Designing a nanobody against N(4)-acetylcytidine amidohydrolase

The target was N(4)-acetylcytidine amidohydrolase from Serratia proteamaculans: MSREITFFSRFEQDILAGRKTITIRDASESHFQPGEVLRVSRNEDNVFFCQIEVLSVTPVRLDGLTEQHARQENMSLGELKQVIKEIYPGLDELFVITFAKR

The starting nanobody, numbered sequentially along its chain, was: QVQLVETGGGLVQPGGSLRLSCTASGFTFSKYDMNWVRQAPGKGLEWLSLISGRSGSTSYADSVKGRFTISRDNAKNTLYLQMNSLQPDDTAVYFCARQPKINPPKFTQKNGHWGQGTQVTVSS

Modelled complex:
């Protein structure tokens, strides 16, 4: 079981500042548990930059995404759903991981 | 239709240079971070460089830092990779890839929009 997660480098500053506190993933990253501390690396170059604590992992359907999820991802709800369809084509089951920077 | 088309590959001698281009269409180019990624024969994908759409800031893998320069021209919807001091180990298919707006678990050709690639061969 991996105790690691990656984010694109453009999210690094927002994570370090506590401004980004959720990530939306598929089932392959649904195994984390509340209280678990993950090592965070940049997706692009795998360079470690912080640790986060998982606060919750909540299943959600694509059409169950909310305006709050969209605000937390800094886009409109329509844009968020479109981005997810592009990244996870045909996927309806998603997982919202809520986390705090350690 | 999002399209990314790489050009500029070819055969070059060790120590030589090439400039790759990637022409984008079907989306607002300036809103997206763009990547160069390569795949050597029989190897997995290797990320090389990223340029931000918003700030123009750049980052590079250690293996190419100092030799490769990423740039973009938002008015021409074109991404570039200037490759200098090429060595045989740089032989690969080179892809441009649009970075997704949220994270997938892995950044692969299955999770976004990638070009078809251009072959670069470095051989004496």
């Amino acid at each position: 079981m991996s105790r690691e997660i990656t984010f694109f480098s453009r999210f690094e500053q927002d994570i370090l500042a506590g401004r980004k506190t959720i990530t939306i993933r598929d089932a392959s990253e649904s195994h984390f548990q509340p209280g678990e501390v993950l090592r965070v690396s940049r997706n692009e170059d795998n360079v470690f930059f912080c640790q986060i604590e998982v606060l919750s992992v909540t299943p959600v359907r694509l059409d169950g995404l909310t305006e709050q999820h969209a605000r937390q991802e800094n886009m409109s709800l329509g844009e968020l759903k479109q981005v997810i369809k592009e990244i996870y084509p045909g996927l309806d089951e998603l997982f919202v991981i809520t986390f705090a920077k350690r | 239709q999002v399209q990314l088309v790489e050009t500029g590959g070819g055969l070059v001698q060790p120590g030589g240079s090439l400039r790759l281009s990637c022409t984008a269409s079907g989306f607002t180019f300036s809103k997206y971070d763009m990547n160069w990624v390569r795949q050597a024969p029989g190897k997995g994908l290797e990320w090389l460089s990223l340029i931000s759409g918003r700030s123009g800031s750049t980052s590079y893998a250690d293996s190419v830092k100092g030799r490769f320069t990423i740039s973009r021209d938002n008015a021409k919807n074109t991404l570039y990779l200037q490759m200098n001091s090429l060595q045989p180990d740089d032989t690969a298919v080179y892809f441009c890839a649009r970075q997704p707006k949220i994270n997938p678990p892995k950044f692969t050709q299955k999770n976004g929009h990638w070009g078809q690639g251009t072959q670069v061969t470095v051989s004496s």

Every structure and every effect on binding described here was predicted by computer, not measured.

1. The first candidate made four changes in the binder's CDR3 loop: Q99E, K101L, N103D and K106R. Q99 had hydrogen-bonded to target R10 and E44, K101 had met target R10 and V83, N103 had rested on target F7 and F8, and K106 had grazed target N43. The result was expected to be a weaker binder and was dropped. E99 formed a salt bridge with target R10 but sat near the like-charged E44, while L101 added target M75 and D103 added target F11. Binder R98 lost its salt bridge to target E86, which may have outweighed these gains.

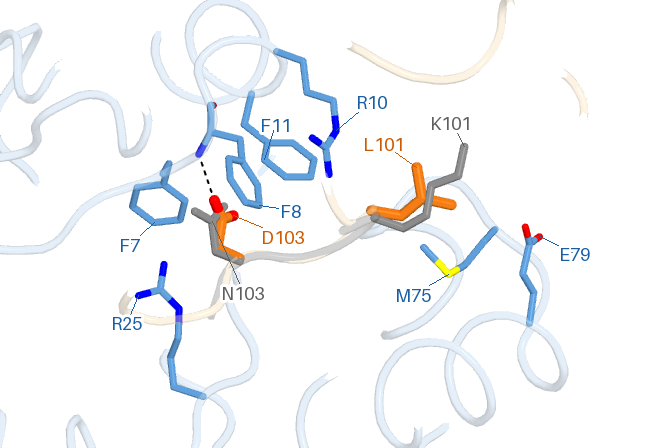
N103D and K101L among target residues including F7, F8, R10 and F11, with old side chains in gray, new ones in orange and the target's in blue. The close-ups each come from a single predicted structure, whose polar contacts are dashed; a bond that most other predictions lack is treated as absent in the text.

2. Q99E, K101L and N103D were tried again, now with N111Y at a CDR3 position that had only brushed target I87. This candidate was expected to be a stronger binder and became the parent sequence. Y111 lay against target I87 and Y88, and binder R98 kept its salt bridge. An aromatic ring plausibly suited that hydrophobic patch, although leaving out K106R may also have helped.

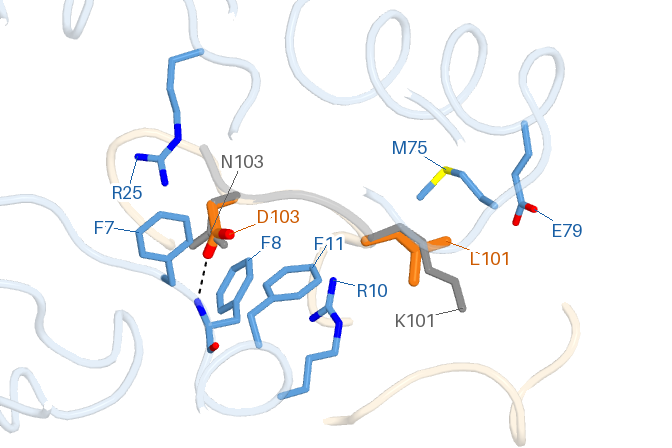
N103D and K101L near target F7, F8, R10, F11 and M75.

3. R54S changed a CDR2 residue with no lasting contact with the target. Predicted binding was about the same, and the parent sequence stayed. The serine found no partner either, suggesting that this side chain mattered little.

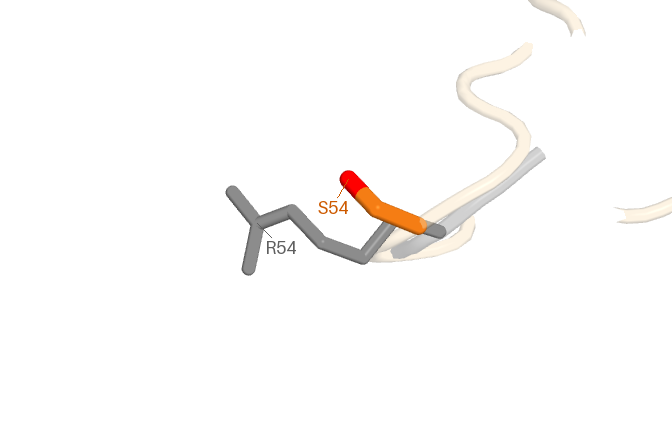
R54S, with no target residue near enough to draw.

4. K106Y replaced the CDR3 lysine that skimmed target N43. A weaker binder was expected, and the change was discarded. Y106 reached target E4, I5 and E29, but binder D103 and F107 no longer packed against target F8, and binder Y111 left target Y88. The new contacts apparently came at the expense of more useful ones.

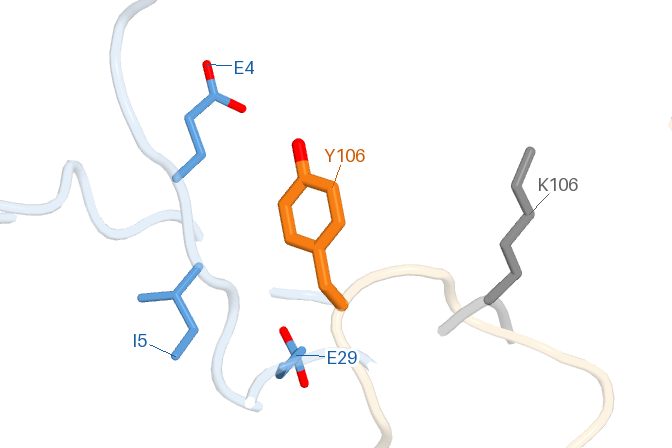
K106Y beside target E4, I5 and E29, with the old binder laid onto the new pose.

5. Next came E99Q, D103N, Q109R and G112A, all in CDR3. E99 had paired with target R10 and D103 had touched target F7, F8 and F11; the other two had no steady partners. The candidate was expected to bind about as well as the parent sequence, which was retained. N103 shifted to target I24 and R25, and R109 hydrogen-bonded to the backbone of target E86 and I87, while binder Y111 lost its packing. Gains and losses may have cancelled.

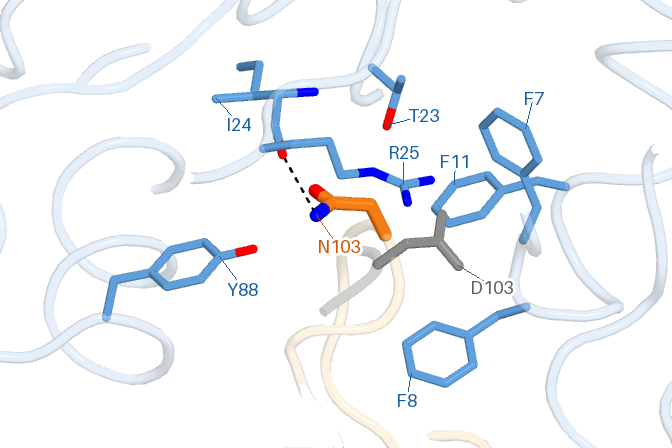
D103N with target residues including F7, F8, I24 and R25.

6. D33Y in CDR1 was combined with K106R and G112A. D33 had made only glancing contact with target R10, as had K106 with target N43, and G112 had no stable contact. Together they were expected to give a weaker binder and were not kept. Y33 leaned on target R10, R106 formed a salt bridge with target E4, and A112 met target E86. As with K106Y, however, binder D103 and F107 lost their packing against target F8, a likely cost.

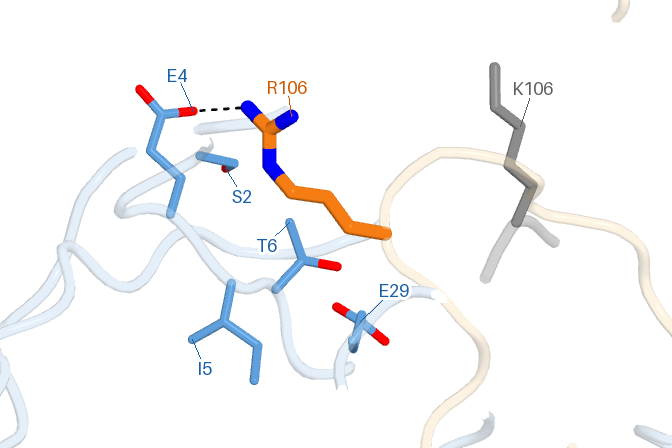
K106R near target E4, I5 and T6, with the old binder superimposed on the new pose.

7. This candidate carried E99Q, D103N, Q109R and Y111N. E99 had been bridged to target R10, D103 had sat among the target's phenylalanines, Q109 had been free, and Y111 had covered target I87 and Y88. It was expected to be a weaker binder and was set aside. Q99 hydrogen-bonded in place of the salt bridge, N103 missed target F11, R109 found no partner, and N111 scarcely reached target I87. Candidate 5 differed only in having Y111 and A112, which pointed to that end of the loop.

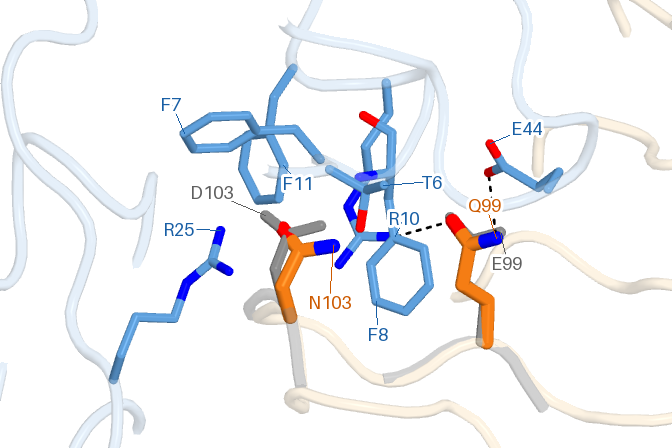
D103N and E99Q with target F7, F8, R10, F11 and E44.

8. D33Y returned, with P104V and K110E in CDR3. P104 had rested on target F8 and made a backbone hydrogen bond to target N43, while D33 and K110 had just brushed target R10 and I87, respectively. The combination was expected to be a stronger binder and became the parent sequence. V104 kept the proline's contacts and added target I87, Y33 settled against target R10, and E110 remained peripheral. Binder Y111 also hydrogen-bonded to target D26 in this model. Fuller packing probably helped, but no single change could be credited.

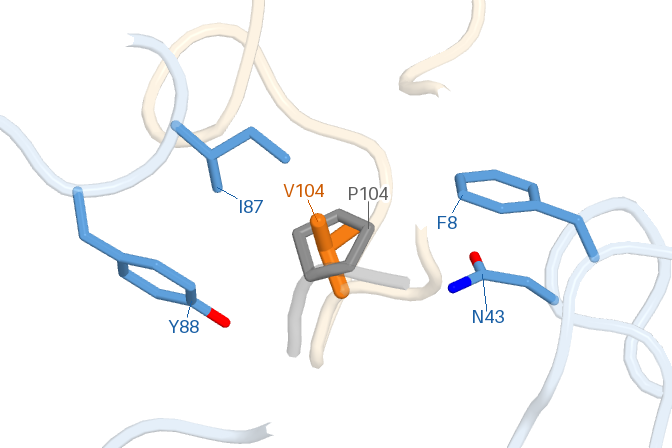
P104V among target F8, N43, I87 and Y88.

9. G112A was then tried alone, at a glycine with no persistent target contact. The candidate was expected to be a slightly stronger binder and was carried forward as the parent sequence. A112 had no steady partner either, so contacts did not explain the gain. Alanine, being less flexible than glycine, may have steadied the loop.

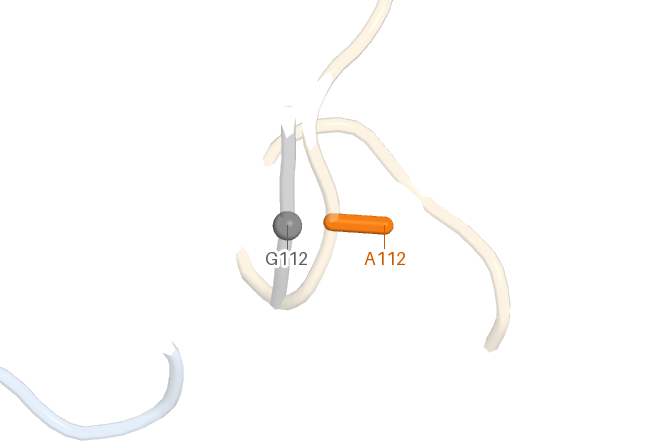
G112A, with no target residue within drawing distance.

10. K31R in CDR1 and S57T in CDR2 accompanied K106R and Y111S. K31 had a salt bridge to target E79, S57 had no regular partner, K106 had grazed target N43, and Y111 had lain on target I87 and Y88. The expectation was a weaker binder, so the parent sequence stood. The first three positions behaved as before, but S111 hardly met target I87, and binder D103 lost a salt bridge that it had by then formed with target K20. Serine was probably too small to replace the ring.

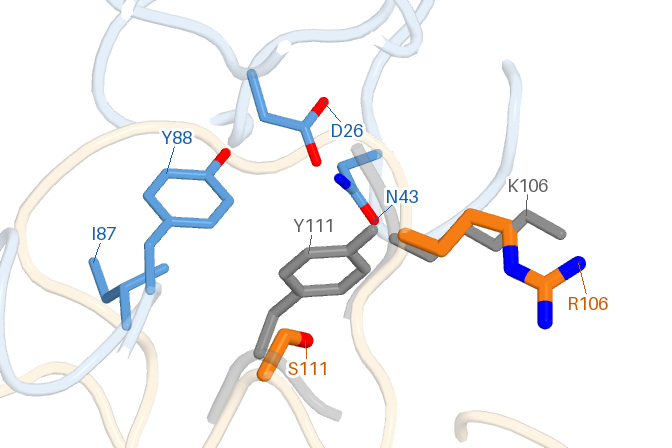
Y111S and K106R near target D26, N43, I87 and Y88.

11. Y33R, R98K, P100M and D103Y came together. Y33 had leaned on target R10, R98 had paired with target E86, P100 had touched target F8, R10 and I87, and D103 had engaged target F7, F8, F11 and K20. This candidate was expected to be a far weaker binder and was rejected. It could not be placed reliably on the target, so its contacts were unknown. A positive charge beside target R10, or a bulky ring at binder position 103, could have been responsible.

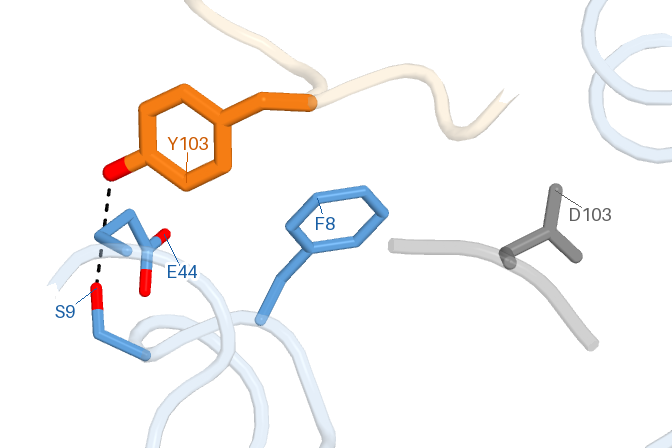
D103Y with target F8, S9 and E44, the old binder overlaid on the new pose.

12. Another CDR3 set comprised E99D, L101F, I102R and F107L. E99 had paired with target R10, L101 had contacted target R10 and V83, I102 had nestled against target E73, V83 and I87, and F107 had met target F8 and N43. A much weaker binder was expected, and none of the changes survived. No trustworthy complex emerged. Putting a charged arginine against largely hydrophobic helix surface was one plausible cause, though it was never tested alone.

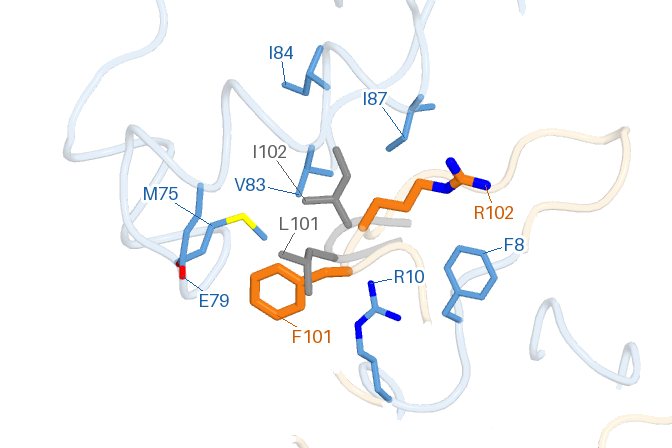
I102R and L101F with target residues including M75, V83, I84 and I87.

13. L101Y, K106T and Y111I altered the leucine on target V83, the lysine at the fringe of target N43, and the tyrosine on target I87 and Y88. The resulting nanobody was expected to be a far weaker binder, leaving the parent sequence in place. Its position on the target was uncertain. Crowding at binder position 101 and loss of the ring at 111 were both possible reasons.

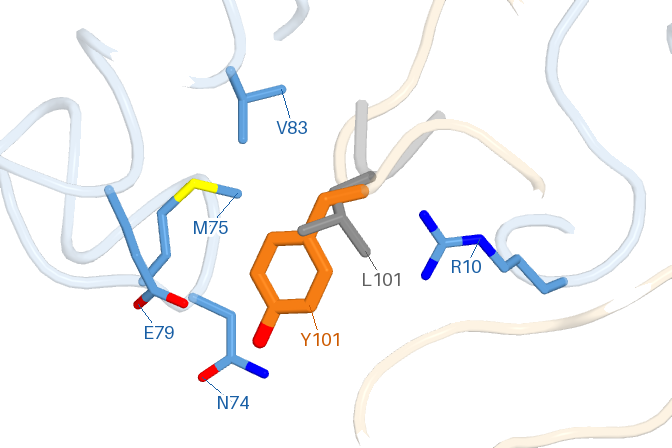
L101Y near target R10, M75, E79 and V83.

14. Y33Q changed only the CDR1 tyrosine that lay against target R10. It was expected to make a far weaker binder and was not adopted. There was no dependable model of the contacts, but here the loss belonged to one change. A flat ring can stack against arginine, and a flexible, polar glutamine may have been a poor substitute.

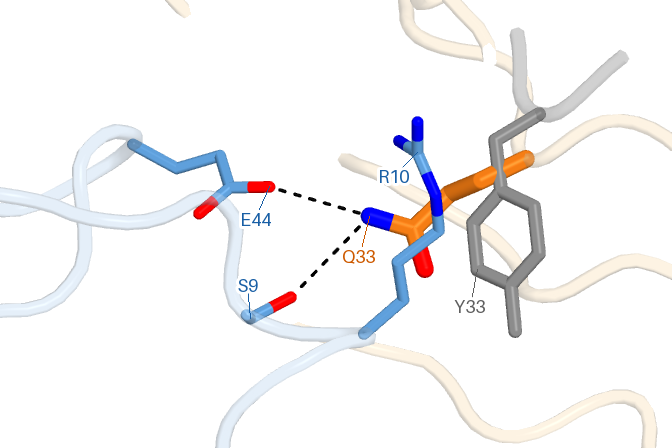
Y33Q beside target S9, R10 and E44.

15. Y33A was joined by S55G in CDR2, D103N and Y111N. Y33 had touched target R10, S55 had no steady contact, D103's partners had included target K20, and Y111 had covered target I87 and Y88. This one was expected to be a weaker binder and was passed over. A33 lost contact, N103 lacked the salt bridge, and N111 only grazed target I87, from which binder P100 and V104 also withdrew. Those losses probably added up. Yet the decline was milder than with Y33Q, so a missing ring could not fully explain that earlier result.

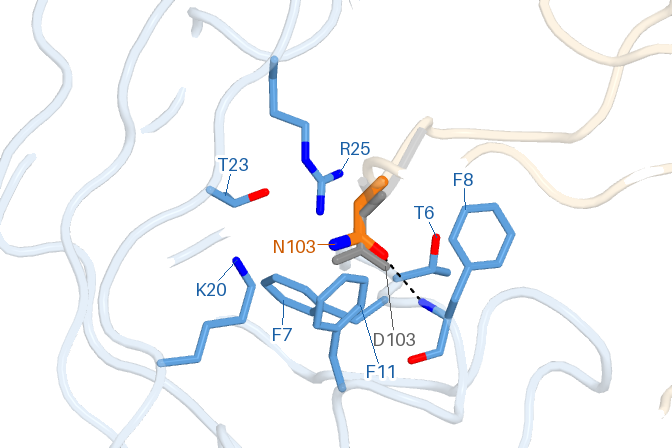
D103N among target F7, F8, F11 and K20.

16. P100R, V104N and F107T replaced CDR3 residues that had all packed against target F8, the first two also against target I87. The candidate was expected to be a much weaker binder, and the parent sequence was kept. No binding arrangement could be assigned with confidence. Charged and polar side chains presumably served this hydrophobic surface poorly.

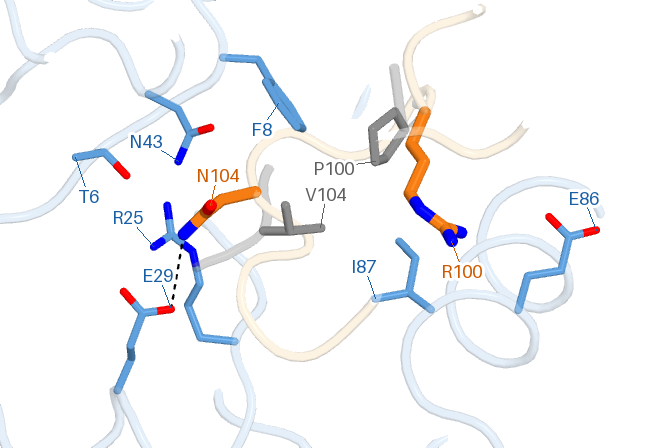
V104N and P100R with target residues including F8, N43, E86 and I87.

17. R54S and S55G were combined with K106R and Y111A. Neither CDR2 residue had a lasting contact, K106 had skimmed target N43, and Y111 had rested on target I87 and Y88. A far weaker binder was expected, and the set was dropped. A111 scarcely reached target I87, while the other three gained no contacts. Losing the tyrosine was the likeliest cause, but the contacts did not explain why the fall exceeded those of candidates 10 and 15.

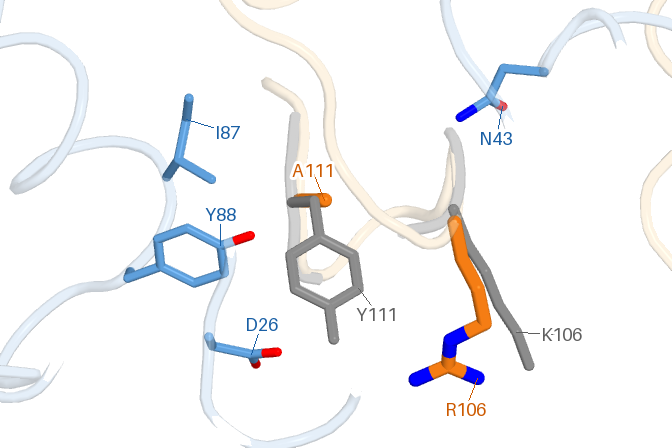
Y111A and K106R near target D26, N43, I87 and Y88.

The best design overall was candidate 9, which carried D33Y, Q99E, K101L, N103D, P104V, K110E, N111Y and G112A. It was expected to be a far stronger binder than the starting nanobody, and its interface was modelled with confidence.

Its sequence was: QVQLVETGGGLVQPGGSLRLSCTASGFTFSKYYMNWVRQAPGKGLEWLSLISGRSGSTSYADSVKGRFTISRDNAKNTLYLQMNSLQPDDTAVYFCAREPLIDVPKFTQEYAHWGQGTQVTVSS

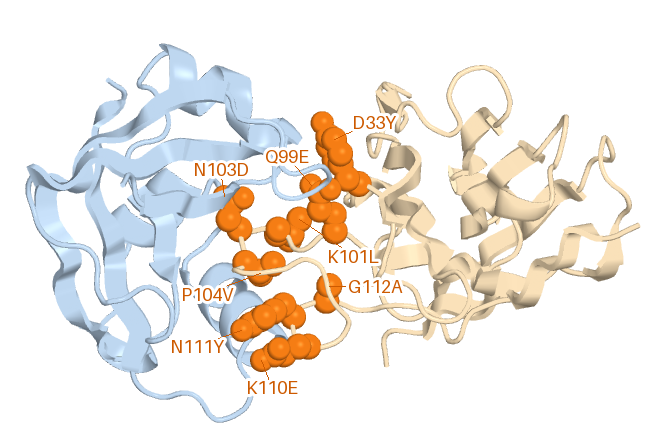
The whole final complex, with the target in pale blue, the binder in pale orange and side chains that differ from the start as orange spheres.

The predictions favored a hydrophobic CDR3 surface, with binder P100, V104 and F107 around target F8, binder L101 and I102 on the helix bearing target V83, and a tyrosine at binder position 111 over target I87 and Y88. They also favored surrounding target R10 with the binder's Y33 ring, acidic E99 and backbone at 100 and 101. Salt bridges from binder K31, R98 and D103 to target E79, E86 and K20, respectively, accompanied this packing, and the binder's framework residues W47 and L50 rested on target E44. Alanine at binder position 112 offered a slight predicted benefit, whereas the CDR2 positions tried made no steady contact.

The predictions disfavored glutamine at binder position 33 and tyrosine at 106, each tested alone. Less directly, combined changes argued against replacing binder Y111, putting polar or charged residues in the hydrophobic positions, larger aromatic rings at 101 or 103, and other substitutes for K106. New contacts near target E4 did not pay off when packing on target F8 was lost along the way.